Antibody mutations against a cupin domain-containing protein from Solirubrobacterales

Target sequence: MHQPLSRSVVGPHDGEIITDRPGRTVRILVSGDEAITMTWSRFVEGEHGPDLHVHHEHTDAFYVVRGTMTYIFGTDDARRELTAGAGTVLVAPPDVPHSFWNAGPDEVVFLNIHTPDTNFAHYLRTRRDQIDWDGFDQFPPPPTGNRPGSDAIVVAPGAGEPGPDPATLVRYVGEDLVVTEEPDRLTISIPSSPGPDVVYLLNA

Starting antibody Fv, with heavy chain (HC) and light chain (LC) each numbered sequentially: VH: QVQLQQSGAELMKPGASVKISCKATGYRFTLAPIAWVKQRPGHGLEWIGEIKPRSGATNYNEKFKGKATFTADTSSNTAYMQLSSLTSEDSAVYYCARGFKNIPRFKYWGQGTTLTVSS VL: DIQMTQTTSSLSASLGDRVTISCRASQDISLFLNWYQQKPDGTVKLLIYYASVLHSGVPSRFSGSGSGTDYSLTISNLEQEDIATYFCQQDLEPPVTFGGGTKLEIK

In silico complex, binder last:
Amino acid sequence: MHQPLSRSVVGPHDGEIITDRPGRTVRILVSGDEAITMTWSRFVEGEHGPDLHVHHEHTDAFYVVRGTMTYIFGTDDARRELTAGAGTVLVAPPDVPHSFWNAGPDEVVFLNIHTPDTNFAHYLRTRRDQIDWDGFDQFPPPPTGNRPGSDAIVVAPGAGEPGPDPATLVRYVGEDLVVTEEPDRLTISIPSSPGPDVVYLLNA
Amino acid sequence: QVQLQQSGAELMKPGASVKISCKATGYRFTLAPIAWVKQRPGHGLEWIGEIKPRSGATNYNEKFKGKATFTADTSSNTAYMQLSSLTSEDSAVYYCARGFKNIPRFKYWGQGTTLTVSS
Amino acid sequence: DIQMTQTTSSLSASLGDRVTISCRASQDISLFLNWYQQKPDGTVKLLIYYASVLHSGVPSRFSGSGSGTDYSLTISNLEQEDIATYFCQQDLEPPVTFGGGTKLEIK
């Protein structure tokens, strides 16, 4: 008998607290799975993620739950800046530089999805606990460009293909990540990894 | 620990076929492709191709199409390479390797399987 | 196909030496270059990826540098265990291609 690996049904109040201060909340929603790590974050105006950086192994994906986030993708000739409102899906494949911040005025809430896991939960825990550790897949970008043939993918709110069910919208399909959306939930699937999907409850 | 364990050395006659195995342990086998690499003295290392274990999808170097066939058995976490119509040019050491998920940066290698083709 | 060339096929050096191994690509590979060590027993390990990033567990006496078409692997303070053949490899596009290797021997 083959039992599938347990994946999570999670909502906006779940998860392990990493940071919780007036301007910034970060919680781990999914960890302990070699295929995926997922976090929930709230940034007020002026809060930002890491400086421009690149990942060499994992895909870095985002879903904006509410508010608006500013993103930079690429460097030099490949550089682009954009704003992403609620319902936007953003995907940075390996070797595509990116950074993000909240230009305000309202707070932003977003999900961050990594596939595969490259020790992101451990990284967050060591930073919370002020332990030196540098094994996370995050590096300074080169001064020029993306990996040729790779670019960030941005899926505007409401964009996607109809799913097999009438309520389902297929927001993103990649080799390592599929994102589908229904009115009350977001479903994240990892095609290379058997097991149940991760479900985020949009209205909980 | 991630480990790729290959089957043992093979001595074959010209015209035969051989199947080399690569058993994966220490990680979820379907998570990343398995690549195959040939090493013959004087020819360095040659990428033969790769297989994605869950879908069975393959990508072969054109140079090896018709020579190599990849399969994977997810129930035993084992990848296989079959080499057909053997000639002396197939005498080599063959490696399986696993890269980063979708990037062929090979951080794990099997121990190698020596194939000798002689009459 | 992208051709990878290591013009030095064999190199002799003394313990404690600083050794540099070169690799040239037939076109700009934009830092998408990896280095491997193959020991005499056939064991292969990843040393460096993305031209200069040291793989976990690799001694800090190994370093990589270069850009465009020209790349180098440097071993400072050579040790007996560094006797091996070193291969560069591009991962910019398939087919994945390797340099011909540079065999490092102790005088």

All structures and binding effects described here are predicted by computation, not measured.

1. Problem: HC Asn102, in CDR-H3, only grazes the target's Glu175 and Asp176. How does N102K compare with the starting antibody, the initial working design? Solution: The mutant is predicted to be severely damaging and is dropped. The lysine lies against Asp176 and forms a salt bridge with it, so the contacts do not explain the loss.

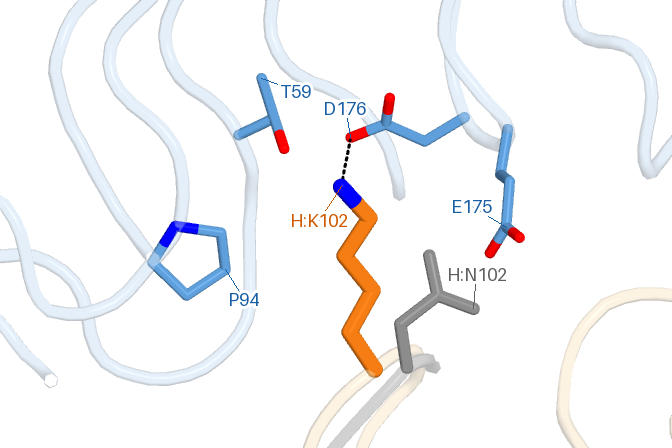
HC N102K near target Thr59, Pro94, Glu175 and Asp176, with the old side chain gray, the new one orange and target residues blue. Dashes in these pictures mark polar contacts in a single prediction; the text counts only contacts that most of the models share.

2. Problem: HC Leu31, in CDR-H1, rests against the target's Glu34 and Ala35. What does L31Y do? Solution: It is predicted to be highly damaging, and leucine stays. The mutant cannot be placed reliably on the target. The rigid ring may be too bulky for the space that leucine fills.

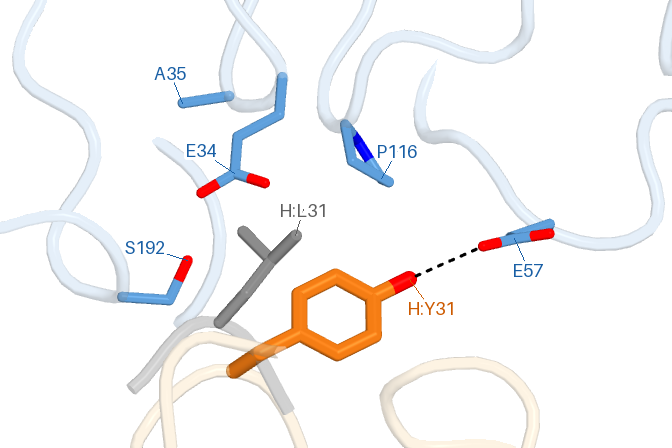
HC L31Y near target Glu34, Ala35 and Pro116.

3. Problem: HC Arg105, in CDR-H3, hydrogen-bonds to the backbone of target His56 and forms a salt bridge with Asp95, although the like-charged Arg147 is close. What follows from R105H? Solution: Severe damage is predicted, so arginine is kept. The mutant's binding mode is uncertain, but a shorter, mostly neutral histidine probably cannot bridge His56 and Asp95.

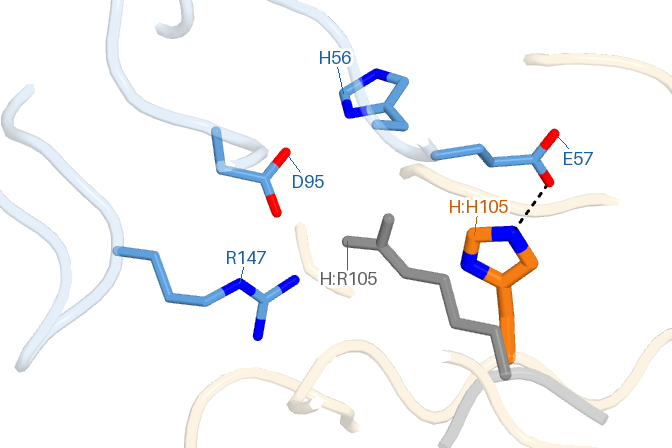
HC R105H near target His56, Asp95 and Arg147.

4. Problem: LC Tyr49, a framework residue, leans on target His56. How does Y49D fare? Solution: This mutation is predicted to be very damaging and is discarded. No dependable complex emerges. Aspartate gives up a broad aromatic surface and brings a charge that may be costly to bury.

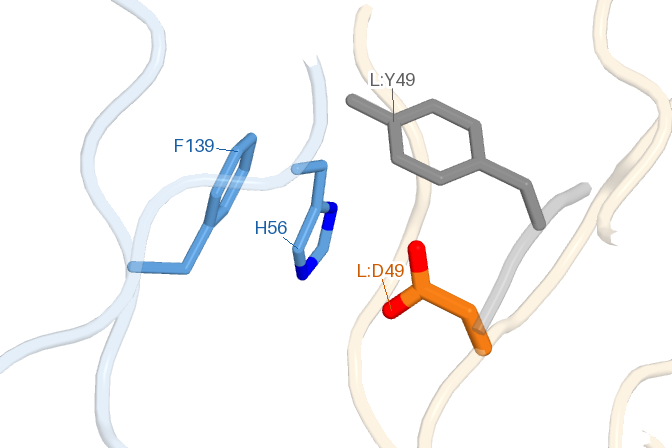
LC Y49D near target His56 and Phe139.

5. Problem: HC Ile103, in CDR-H3, sits against the target's Pro94 and Arg147. What is the effect of I103T? Solution: The mutant is predicted to be advantageous and becomes the working design. Threonine only brushes His56, Asp95 and Arg147, while neighboring HC Asn102 gains contact with Pro94. The smaller, more polar side chain may let the loop settle more comfortably.

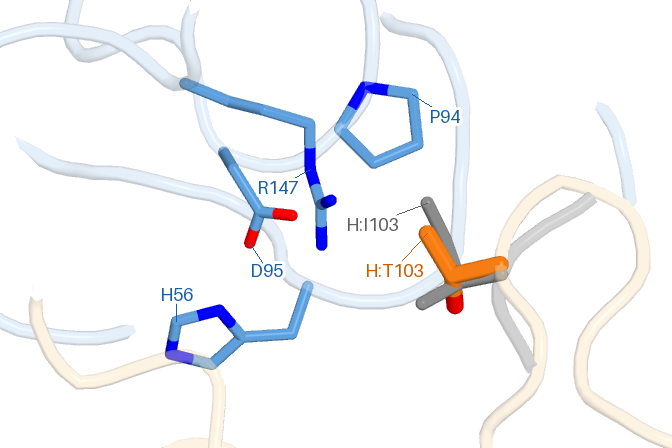
HC I103T near target His56, Pro94, Asp95 and Arg147.

6. Problem: HC Lys107, in CDR-H3, forms a salt bridge with target Glu57. What happens with K107M? Solution: The change is predicted to be strongly damaging, and lysine remains. The mutant's position on the target is unresolved. Methionine is similar in length but uncharged, which suggests that the charge is what matters here.

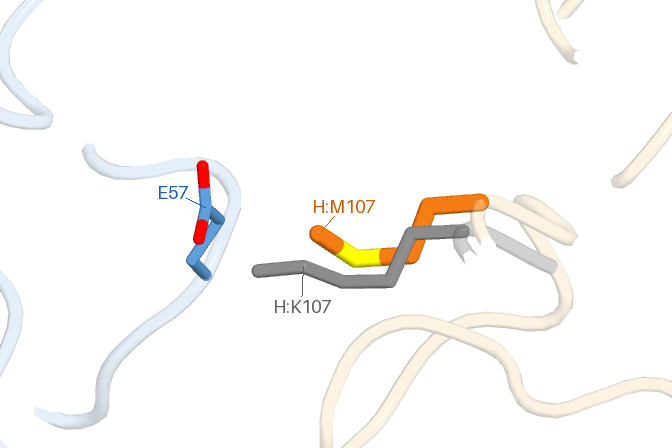
HC K107M near target Glu57.

7. Problem: LC Tyr50, in CDR-L2, contacts the target's His56 and Pro142. How does Y50N compare? Solution: It is predicted to be tolerated, with no clear gain, so the working design keeps tyrosine. Asparagine still meets His56 but loses Pro142, implying that the ring and its proline contact contribute little.

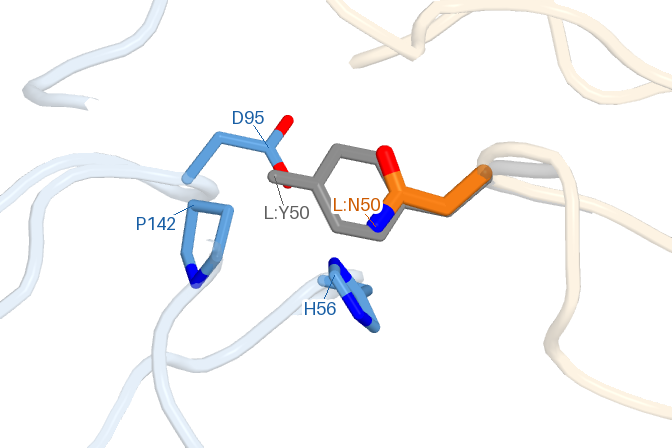
LC Y50N near target His56, Asp95 and Pro142.

8. Problem: HC Phe100, in CDR-H3, lies against target His56 and Glu57, and LC Phe32, in CDR-L1, against Asp95 and Arg147. What do HC F100R and LC F32R do together? Solution: The pair is predicted to be severely damaging, and neither is kept. The complex cannot be modelled with confidence. Lost aromatic packing or repulsion between LC Arg32 and target Arg147 could contribute, but the two mutations cannot be judged separately.

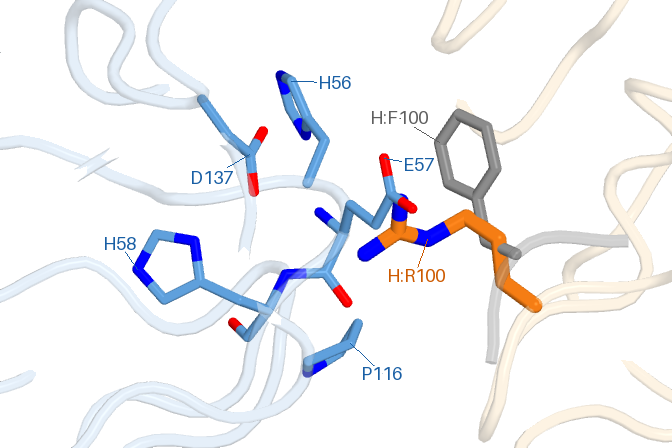
HC F100R, laid onto the earlier design's pose, near target His56, Glu57 and Pro116.

9. Problem: HC Asn102 now hydrogen-bonds to target Thr59 and touches Pro94, while HC Thr103 skims His56, Asp95 and Arg147. What comes of N102D with T103I? Solution: This mutant is predicted to be highly damaging and is set aside. Isoleucine regains Pro94 and Arg147, but the aspartate sits near the like-charged Glu175. HC Lys101 gains a salt bridge to Asp176 yet loses its hydrogen bond to Thr115, and HC Phe100 leaves His56. Charge repulsion and undoing the helpful threonine may both play a part.

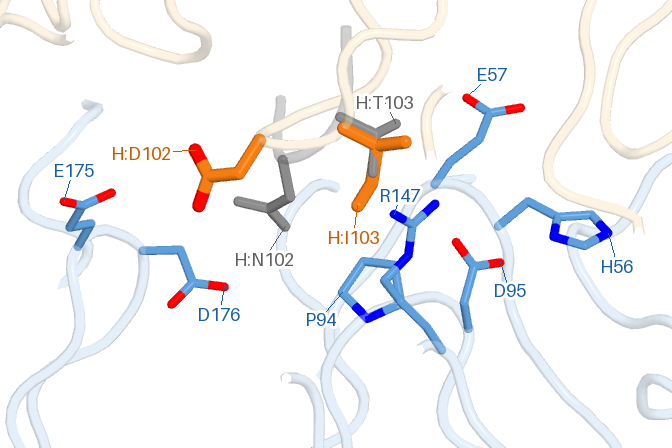
HC N102D and T103I near target Pro94, Arg147, Glu175 and Asp176.

10. Problem: LC Phe32 lies alongside the target's Asp95 and Arg147. What does F32Y bring? Solution: Tyrosine is predicted to be advantageous and joins the working design. It keeps those contacts, reaches Pro148 and hydrogen-bonds to the backbone of Arg147. The added hydroxyl probably accounts for the gain by finding a polar partner without displacing the ring.

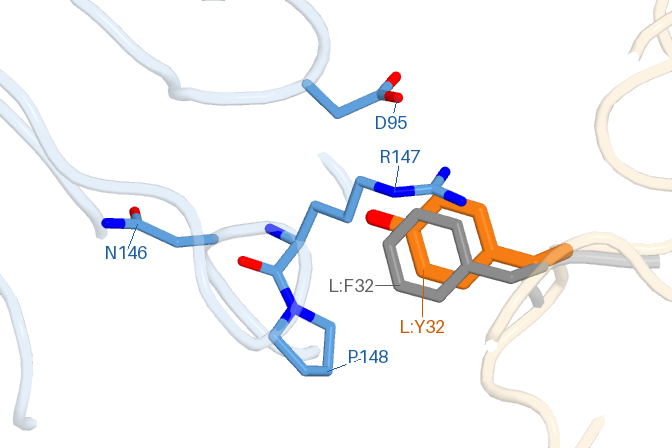
LC F32Y near target Asp95, Arg147 and Pro148.

11. Problem: HC Arg54, in CDR-H2, hydrogen-bonds to the backbone of target Pro191 and rests on Ser192 and Pro194. HC Phe100 contacts His56 and Glu57. How does R54G with F100K fare? Solution: The combination is predicted to be very damaging and is not adopted. Glycine makes no lasting target contact, and lysine forms a salt bridge with Glu57 but loses His56. The new charge pair apparently cannot replace the lost surface, though either mutation could be responsible.

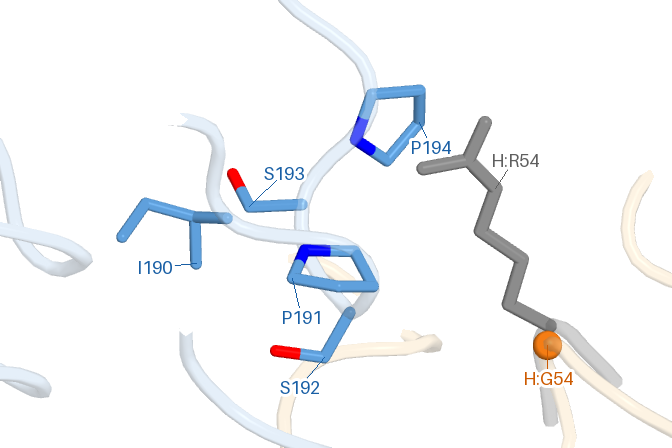
HC R54G near target Pro191, Ser192 and Pro194.

12. Problem: In the working design, HC Asn102 touches target Pro94. What is the effect of N102R? Solution: The mutation is predicted to be advantageous and is carried forward. Arginine retains Pro94 and lies against Glu175 and Asp176, forming salt bridges with both. Its broad guanidinium group may span this acidic pair, whereas lysine in mutant 1 paired only with Asp176. That mutant also had HC Ile103, so the comparison is imperfect.

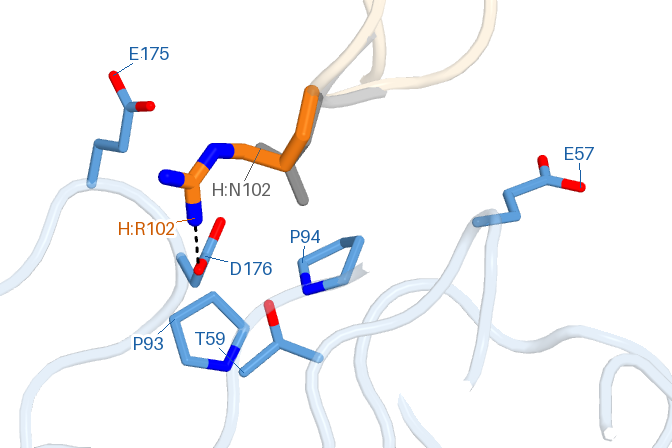
HC N102R near target Pro94, Glu175 and Asp176.

13. Problem: HC Leu31 still nestles against the target's Glu34 and Ala35. What follows from L31R? Solution: It is predicted to be severely damaging, leaving the working design unchanged. Arginine forms salt bridges with Glu34 and Glu57 and touches Pro116, but the Ala35 contact goes, and HC Arg102 no longer lies snugly against Glu175. Taken with L31Y, this suggests that the site prefers a compact nonpolar side chain.

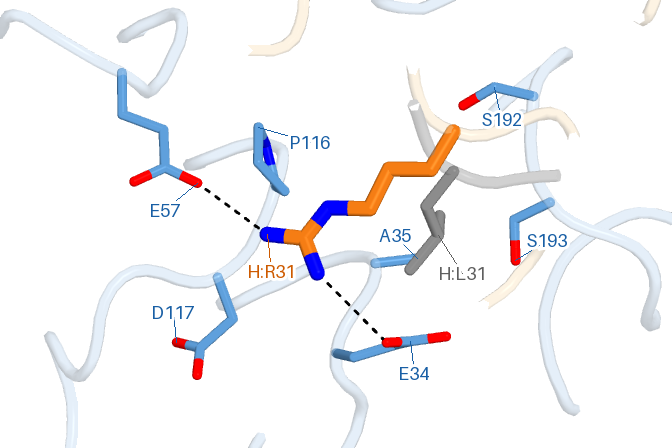
HC L31R near target Glu34, Ala35, Glu57 and Pro116.

14. Problem: HC Tyr27, in CDR-H1, makes only glancing contact with target Glu34. What does Y27N do? Solution: The mutant is predicted to be strongly damaging and is discarded. Asparagine merely brushes Met1, Leu5 and Glu34. HC Arg28 loses its salt bridge to Asp33 and hydrogen bond to Ser193, and HC Lys101 loses its hydrogen bond to Ser192. The tyrosine probably supports the loop shape that positions other residues.

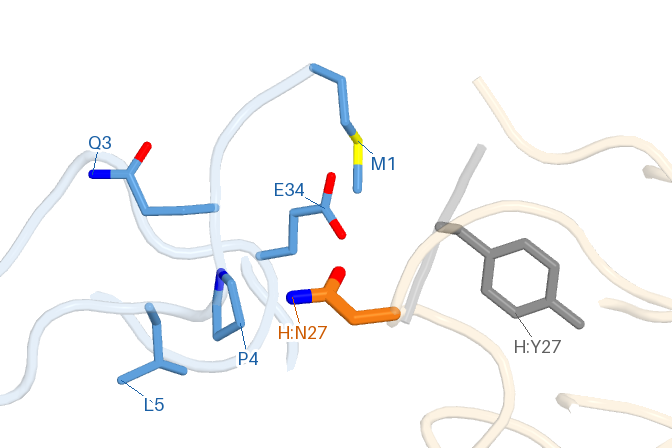
HC Y27N, with the old binder laid onto the new pose, near target Met1, Leu5 and Glu34.

15. Problem: HC Arg102 touches target Pro94 and pairs with Glu175 and Asp176. How does R102A compare? Solution: Alanine is predicted to be damaging, though less so than the other losing mutants, and arginine stays. The Pro94 contact survives, but the salt bridges vanish, as does the one between HC Arg28 and target Asp33. This supports the inference that arginine helps by engaging the acidic pair.

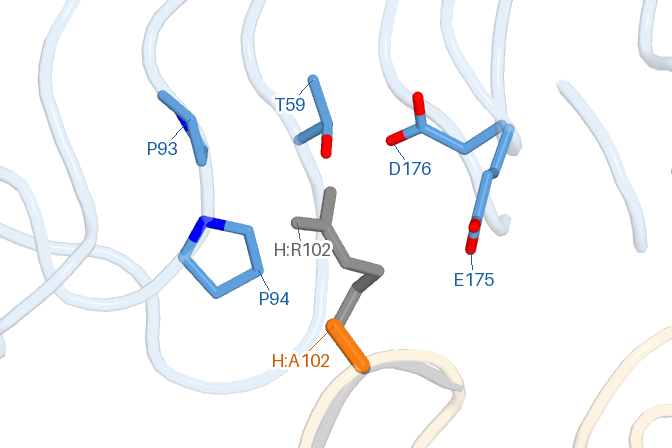
HC R102A near target Pro94, Glu175 and Asp176.

16. Problem: LC Asp91, in CDR-L3, holds target Arg147 through a salt bridge and a hydrogen bond from its own backbone. What happens with D91Y? Solution: The prediction is that it is highly damaging, so aspartate is retained. The mutant has no trustworthy placement. Tyrosine removes the countercharge for Arg147 and may crowd it as well.

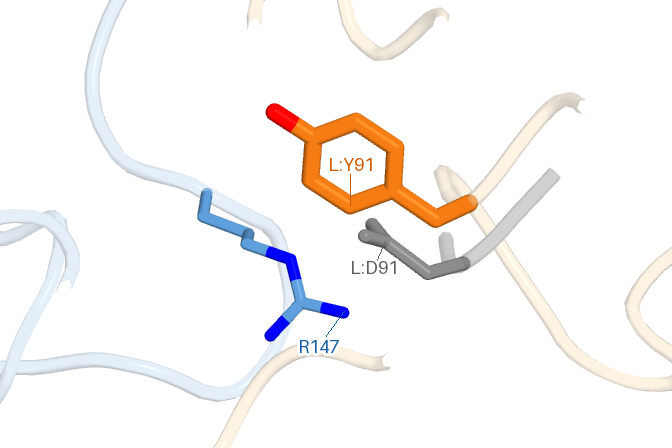
LC D91Y near target Arg147.

17. Problem: HC Arg54 hydrogen-bonds to the backbone of target Pro191 and touches Pro194. LC Tyr32 contacts Asp95, Arg147 and Pro148 and hydrogen-bonds to the Arg147 backbone. What do HC R54Y and LC Y32G do together? Solution: The pair is predicted to be advantageous, and both enter the working design. HC Tyr54 rests on Pro191 and Ser192. LC Gly32 hardly reaches Arg147, but LC Ser30, Tyr50 and Leu92 gain contacts with Pro148, Asp95 and Arg147, respectively, while light-chain contacts with Pro143 and Thr144 are lost. The new ring may suit the proline-rich loop, and glycine may let its neighbors close in, but neither can be credited alone.

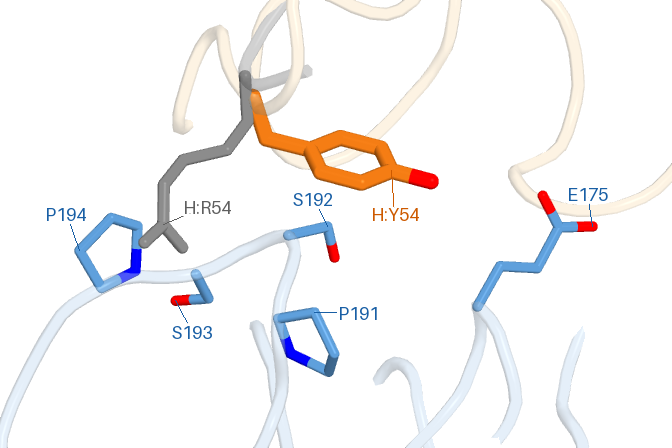
HC R54Y near target Pro191, Ser192 and Pro194.

The best design overall carries HC R54Y, N102R and I103T and LC F32G, the last reached by way of tyrosine. It is predicted to be greatly advantageous relative to the start, and its interface is modelled with confidence.

Final sequence: VH: QVQLQQSGAELMKPGASVKISCKATGYRFTLAPIAWVKQRPGHGLEWIGEIKPYSGATNYNEKFKGKATFTADTSSNTAYMQLSSLTSEDSAVYYCARGFKRTPRFKYWGQGTTLTVSS VL: DIQMTQTTSSLSASLGDRVTISCRASQDISLGLNWYQQKPDGTVKLLIYYASVLHSGVPSRFSGSGSGTDYSLTISNLEQEDIATYFCQQDLEPPVTFGGGTKLEIK

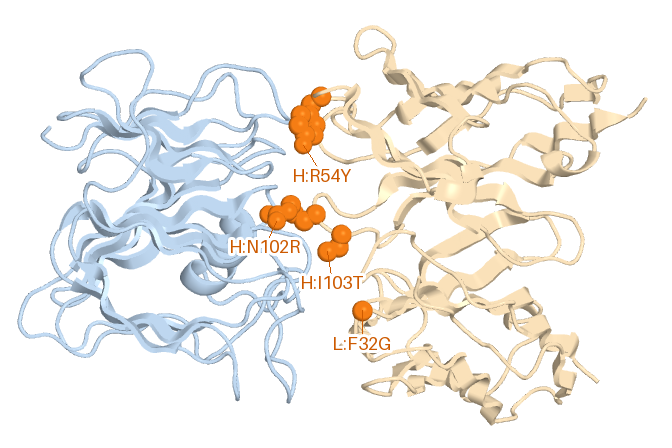
The final complex, with the target pale blue, the antibody pale orange and side chains that differ from the start as orange spheres.

For this target, the predictions favor well-placed charge pairs: HC Arg102 with target Glu175 and Asp176, HC Arg105 with Asp95, HC Lys107 with Glu57, and LC Asp91 with Arg147. HC Arg28, Lys52 and Lys101 also make polar contacts, but are never mutated.

Around these, they favor compact, nonpolar leucine at HC 31, threonine over isoleucine at HC 103, and tyrosine at HC 27 and LC 49. Phenylalanine at HC 100 appears worth keeping, although it is only changed in double mutants. Tyrosine beats phenylalanine at LC 32, and glycine there does better still when paired with HC Tyr54. LC 50 accepts asparagine as well as tyrosine.

The predictions argue against removing the established charges, enlarging HC 31, shrinking HC Tyr27, or placing an acid at LC 49 or, probably, HC 102. They also warn against adding positive charge merely because an acid is nearby, since HC N102K and L31R both form salt bridges and still fare far worse.